Engineer: The target is a TlpA family protein disulfide reductase from Alphaproteobacteria: MARFKLAAPRKPMPDLEFLDADDKPMHLADLTGKVRLINLWATWCAPCVKEMPSLDRLQAALPKDQFLVLPISLDGPSKAKVAPFYRERKLDHLGIYFDKGRKAMSVLDVSLLPTSILVDRGGREVGRLEGDADWDAPEAIALIKAAM

The starting binder is a nanobody, numbered sequentially along its chain: QVQLVETGGGLVQAGGSLRLSCAASGRTLSDDFMAWFRQAPGTEREFVALIAYNGLTMYADSVKGRFVISRDNDKNMAYLQMNSLKSEDTAIYYCGATDVFLFDESEWVYAIDYWGQGTQVTVSS

This is the structural model for those sequences.
């Protein structure tokens, strides 16, 4: 059963540099103003793959100007693995992002895939969930809306 | 060992208000959710509201807009302001605490680590 653990008190997220689908550098700090769900995953991670459709449905259910799922792939620097995976599963609402320099797990203090971290509009961690979940469950949507 | 003690229950006329308090002792619940549940005779405990140490709040649909949960972290207290009370709000109200949130509301009652003894709220017409 999916167990969301509270970050209490809320703590500023460390900044993380990562890449978008076009290899353009991005920083978590530049996304202030949106609630973010950071998801660390890889194509070789079976529970990660299992939950990806629910993350896509979650993104579709909430307004993109207020909420963003960030599925950051740890498949290394190559898009060639991730783009076909998105096409095969028709992940039409999720963006494609990559870890840069294999730093995301250490920077975010993550030891298990998948791990999802909910970040409020001000850039503070609300909490995190280790393992896969049904992210379009009514309770998950309600949790994210409460953080908005 | 954590103890939760509810106060503030009583008899109130429909349309009235009550404020429940929950005092926690034994340790600070610095990584927790504090929650209110209620139970009418012959029913199971049902979720009412929760508040996290970090200020996040959630409500059951049946009480949204009428009840307000709050907490004072320095005093280790949670509060439930109940407005526009209806006869269907009559129940024993229980304070609970847990450090985990489940993606299945039907399981929330089982995730509570600590319960108070409850306080009766009776709404008369």
């Amino acid at each position: 059963m999916a167990r969301f653990k509270l970050a209490a008190p809320r703590k500023p997220m460390p900044d993380l540099e990562f890449l978008d689908a076009d290899d353009k550098p991005m920083h978590l700090a530049d996304l202030t103003g949106k609630v973010r769900l950071i998801n660390l995953w890889a194509t070789w991670c079976a529970p990660c793959v299992k939950e990806m459709p629910s993350l896509d449905r979650l993104q579709a259910a909430l307004p993109k100007d207020q909420f963003l799922v960030l599925p950051i792939s740890l498949d290394g620097p190559s898009k060639a693995k991730v783009a076909p995976f998105y096409r095969e599963r028709k992940l039409d609402h999720l963006g494609i992002y990559f870890d840069k320099g294999r730093k995301a797990m250490s920077v975010l203090d993550v030891s298990l895939l998948p791990t999802s971290i909910l970040v409020d509009r001000g850039g503070r961690e609300v909490g995190r969930l280790e393992g896969d979940a049904d992210w379009d469950a009514p309770e998950a949507i309600a949790l994210i809306k409460a953080a908005m | 060992q954590v103890q939760l003690v509810e106060t503030g229950g009583g008899l109130v006329q429909a349309g009235g208000s009550l404020r429940l308090s929950c005092a926690a002792s034994g340790r600070t619940l610095s990584d927790d959710f504090m929650a209110w549940f209620r139970q009418a005779p012959g029913t199971e405990r049902e979720f009412v509201a929760l508040i996290a140490y970090n200020g996040l709040t959630m409500y059951a649909d049946s009480v949204k807009g009428r009840f307000v949960i709050s907490r004072d972290n320095d005093k280790n207290m949670a509060y439930l302001q109940m407005n526009s009370l209806k006869s269907e709000d009559t129940a024993i109200y229980y304070c609970g605490a847990t450090d985990v949130f489940l993606f299945d509301e039907s399981e929330w009652v089982y995730a509570i680590d600590y319960w108070g003894q409850g306080t009766q709220v009776t709404v008369s017409s």

Where do they meet?

Analyst: At the target's N-terminal loop, M1 to R10, and a nearby helix, E139 to A146. The binder's CDR3 runs along that loop and sets F103 against target L129, W135 and L143, while CDR2 reaches the helix. Every structure and binding outcome here is computed, with nothing measured.

Engineer: Is the CDR3 mutant D99->E expected to keep, gain or lose binding?

Analyst: It likely loses a great deal against its parent, the best design so far. D99 forms a salt bridge with target K5. Glutamate keeps the charge and adds a carbon, yet the mutant has no reliable pose. Its reach may be unsuitable, but the contacts don't settle that.

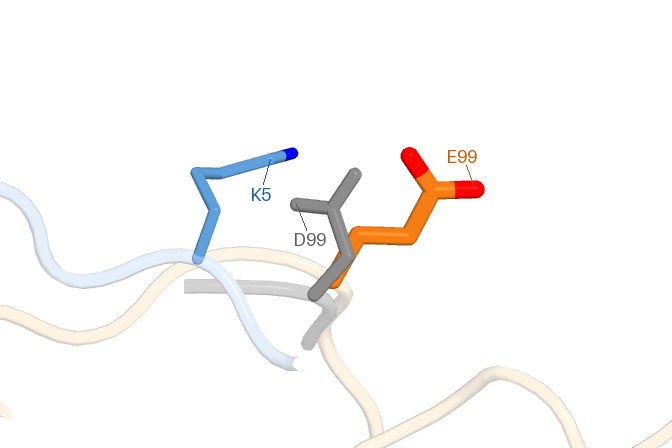
D99->E near target K5, overlaid on the parent's pose, with the old side chain gray, the new orange and target residues blue. These views use one predicted model apiece and draw its polar contacts as dashes; the text goes by what most predictions agree on, which may be fewer bonds.

Engineer: Estimate the effect of D31->F, N54->Q and V100->D together.

Analyst: They likely impair binding severely. In the parent, D31 grazes target L6 and A8, N54 meets R10, and V100 rests against R3. No dependable pose remains, and the substitutions can't be judged separately.

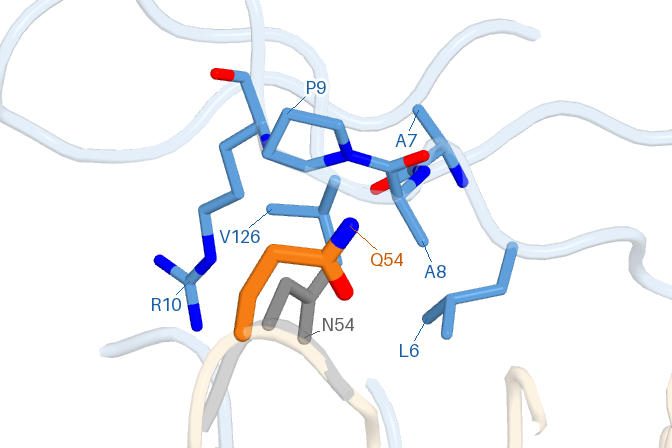
N54->Q overlaid on the parent's pose, near target L6, A8, R10 and V126.

Engineer: Does Y53->E in CDR2 compromise recognition?

Analyst: No, predicted recognition is about the same, and the parent stays. Tyrosine only brushes target L6 and glutamate makes no lasting contact, so there is apparently little to lose.

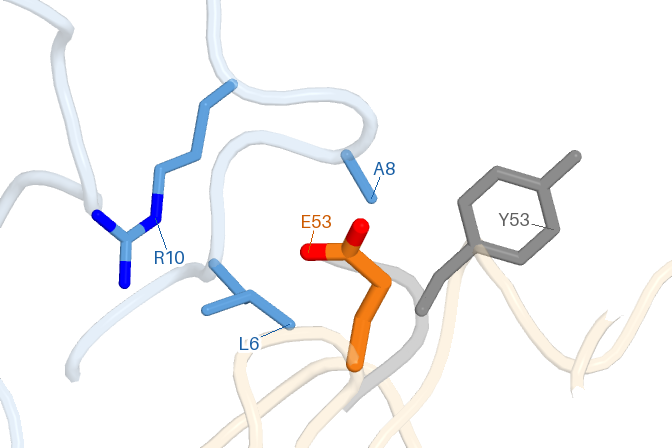
Y53->E beside target L6, A8 and R10.

Engineer: Should S30->E with Y53->W keep, gain or lose binding?

Analyst: It likely gains, making this the new parent. Binder position 30 gives up a faint touch on target A8, and F101 loses its packing against target F4. W53, however, spreads across target L6, R10, V126, L143 and A146. Its broad ring plausibly suits this largely nonpolar patch, though the pair shares the result.

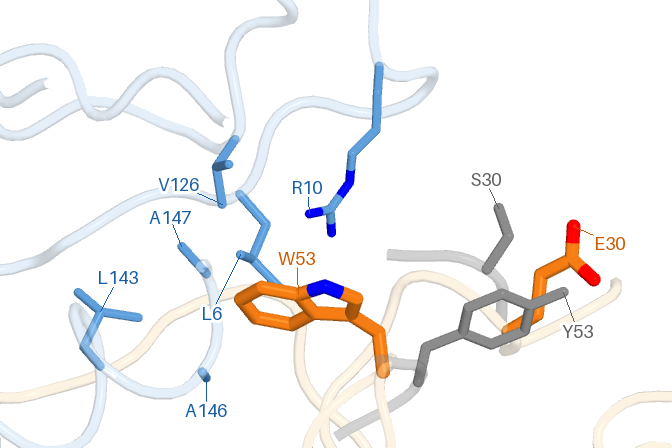
Y53->W and S30->E, with the old binder overlaid on the new pose, near target L6, R10, V126, L143 and A146.

Engineer: Estimate what D99->N does.

Analyst: It likely maintains binding, so the parent stands. The amide gives up the salt bridge to target K5, while the packing and backbone hydrogen bond with L6 persist. That suggests the charge is dispensable.

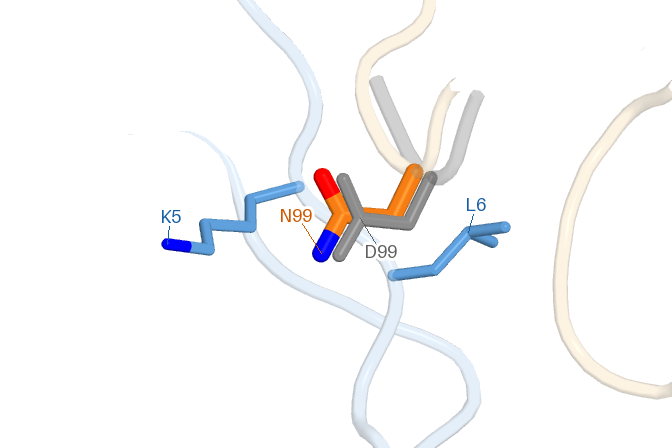
D99->N beside target K5 and L6.

Engineer: Do W53->Y and F101->L compromise recognition?

Analyst: Yes, heavily, in the prediction. The parent's W53 spans the target's loop and helix, and its F101 lies against target E139 and L143. With both made smaller, no convincing pose emerges. Lost nonpolar coverage is a plausible cause, at either position or both.

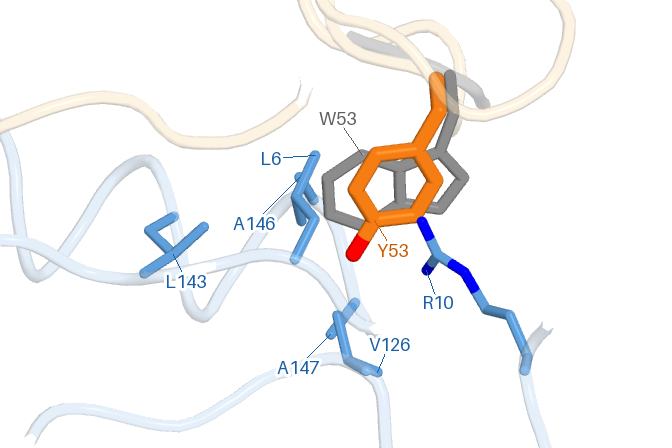
W53->Y overlaid on the parent's pose, near target L6, R10, V126, L143 and A146.

Engineer: What is expected of V100->I, Y110->N and A111->V, all in CDR3?

Analyst: A likely gain, and all three carry forward. Isoleucine keeps valine's contact with target R3 and adds K5, perhaps because its extra carbon reaches further along their aliphatic stems. V111 just reaches R3, and position 110 has no stable contact either way. F101 also regains target F4, and F103 picks up E139. No single substitution can claim the gain.

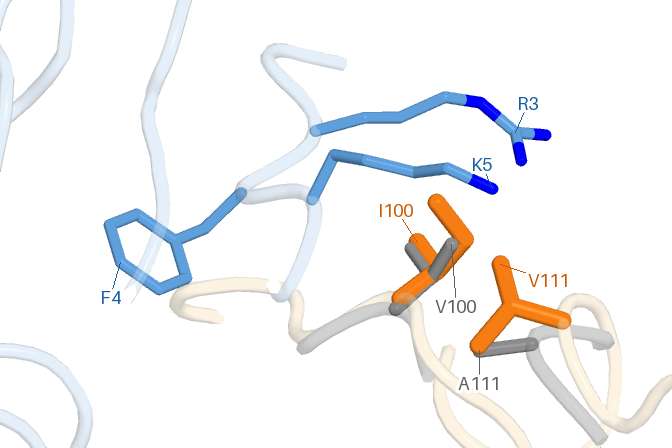
V100->I and A111->V beside target R3, F4 and K5.

Engineer: Estimate whether D99->R improves, impairs or maintains binding.

Analyst: It likely improves binding and becomes the parent. The salt bridge to target K5 goes, the backbone hydrogen bond to L6 stays, and arginine's long chain lies against L6 and A8. That packing seems worth more than the ion pair.

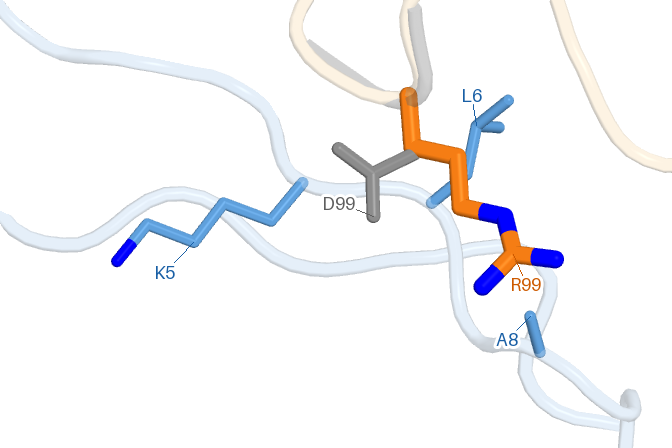
D99->R beside target K5, L6 and A8.

Engineer: Is recognition compromised by W53->Y, R99->D and L102->S?

Analyst: Yes, it is predicted to weaken, so the parent stays. Y53 covers target L6, R10 and V126 but misses L143 and A146. D99 recovers the K5 salt bridge but drops the L6 and A8 packing. S102 merely skims the target where leucine rested on M1 and R3. New links elsewhere, including a salt bridge from binder E107 to R3, apparently don't compensate.

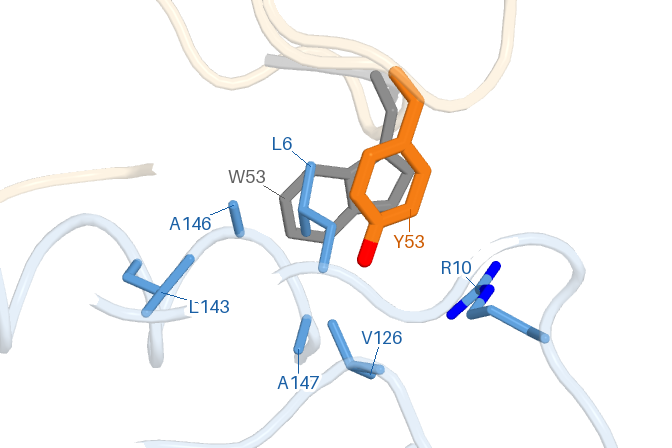
W53->Y beside target L6, R10, V126, L143 and A146.

Engineer: Would L56->E with I100->L keep, gain or lose binding?

Analyst: A large loss is likely, with no trustworthy pose. Binder L56 sits on target A142, K145 and A146, and I100 on R3 and K5. A carboxylate may suit those alanines poorly, or leucine's different branching may fit the loop badly. This pair can't tell us which.

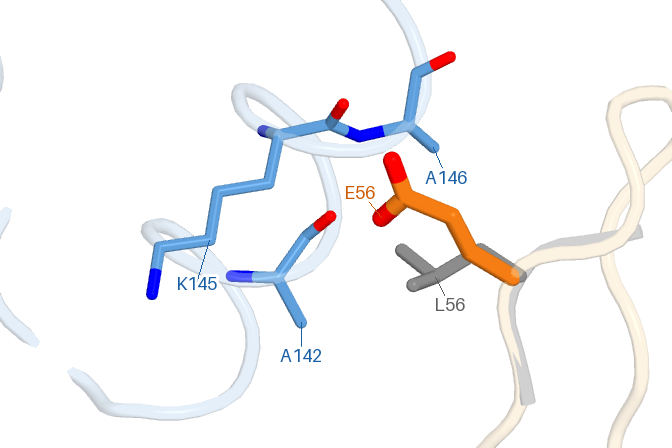
L56->E overlaid on the parent's pose, near target A142, K145 and A146.

Engineer: Estimate the effect of M58->F in CDR2.

Analyst: It likely maintains binding, and methionine stays. Both side chains rest on target A142, so the ring appears to find no extra surface.

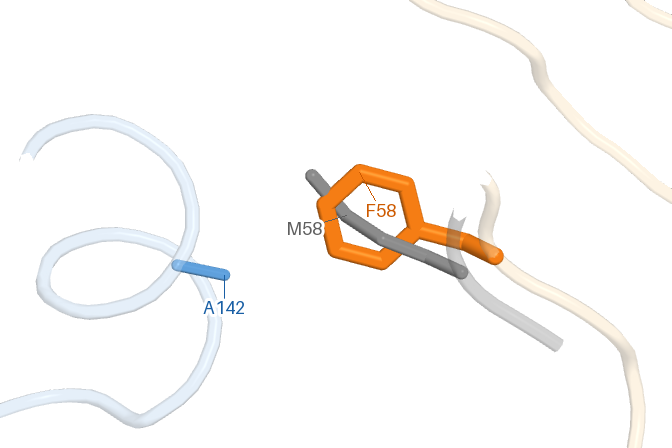
M58->F beside target A142.

Engineer: Does L102->T compromise recognition?

Analyst: No, modelled recognition is essentially unaffected, and the parent is kept. Threonine still covers target M1 and R3, suggesting a smaller, partly polar residue suffices. Nearby, binder V111 settles onto R3, while I100 loses K5 and F101 its packing on F4.

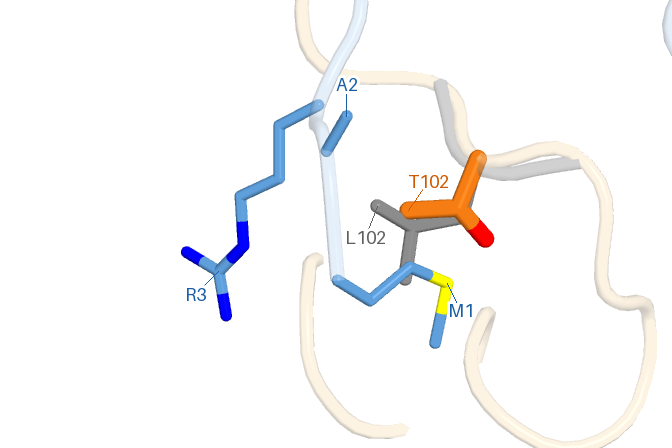
L102->T beside target M1, A2 and R3.

Engineer: Is W53->L expected to keep, gain or lose binding?

Analyst: It likely loses a lot. Tryptophan covers target L6, V126, L143 and A146, whereas leucine holds no consistent contact. Being hydrophobic seems insufficient without the ring's breadth.

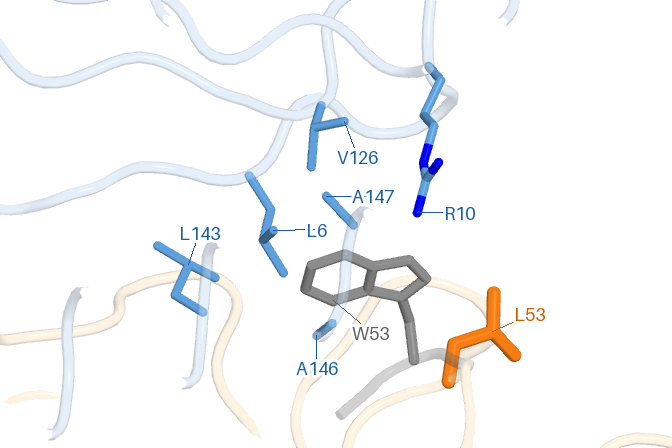
W53->L beside target L6, R10, V126, L143 and A146.

Engineer: Estimate what L56->Y does to binding.

Analyst: It likely improves binding and is carried forward. Tyrosine keeps target K145 and A146 but leaves A142. Binder E105 gains packing on E139, while W53 loses it on L143 and N54 on A146. A flat ring may lie well along the lysine's stem, but the contacts don't clearly explain the gain.

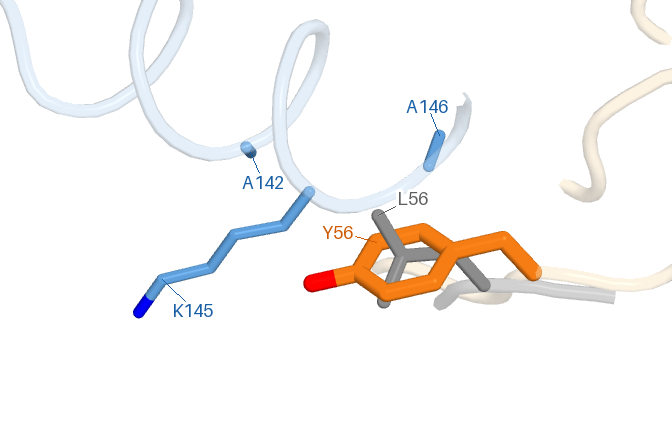
L56->Y beside target A142, K145 and A146.

Engineer: Does F101->W compromise recognition?

Analyst: Yes, a steep drop is predicted. Tryptophan keeps the backbone hydrogen bond to target F4 and the packing on F4 and L143, but trades packing on E139 for a hydrogen bond to its backbone. The larger ring may fit poorly, though such similar contacts hardly account for the drop.

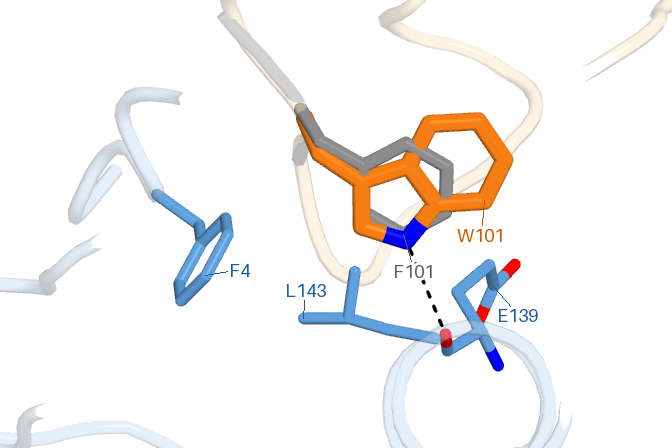
F101->W beside target F4, E139 and L143.

Engineer: Which design comes out best?

Analyst: The one carrying S30->E, Y53->W, L56->Y, D99->R, V100->I, Y110->N and A111->V. It has a confident modelled interface and is predicted to bind far better than the start: QVQLVETGGGLVQAGGSLRLSCAASGRTLEDDFMAWFRQAPGTEREFVALIAWNGYTMYADSVKGRFVISRDNDKNMAYLQMNSLKSEDTAIYYCGATRIFLFDESEWVNVIDYWGQGTQVTVSS

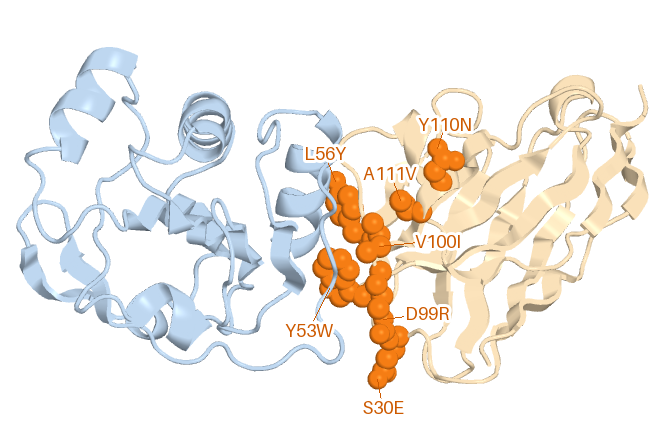
The final complex, with the target pale blue, the binder pale orange and side chains differing from the start as orange spheres.

Engineer: What does this target want from a binder?

Analyst: The predictions favor a CDR3 that pairs its backbone with target F4 and L6, through binder positions 101 and 99, and packs side chains around those bonds. That means arginine at 99 against L6 and A8, and phenylalanine at 101 against F4, E139 and L143. I100 along R3 and K5 and F103 against L129, W135 and L143 complete the core, though neither is tested alone. In CDR2, they favor tryptophan at 53 over target L6, R10 and V126, and tyrosine at 56 on K145 and A146. Binder position 58 tolerates phenylalanine, and 102 threonine.

They disfavor leucine at 53, tryptophan at 101 and glutamate at 99, and give little reason to preserve the salt bridge to target K5. Well-fitted packing appears to matter more here than matching charges.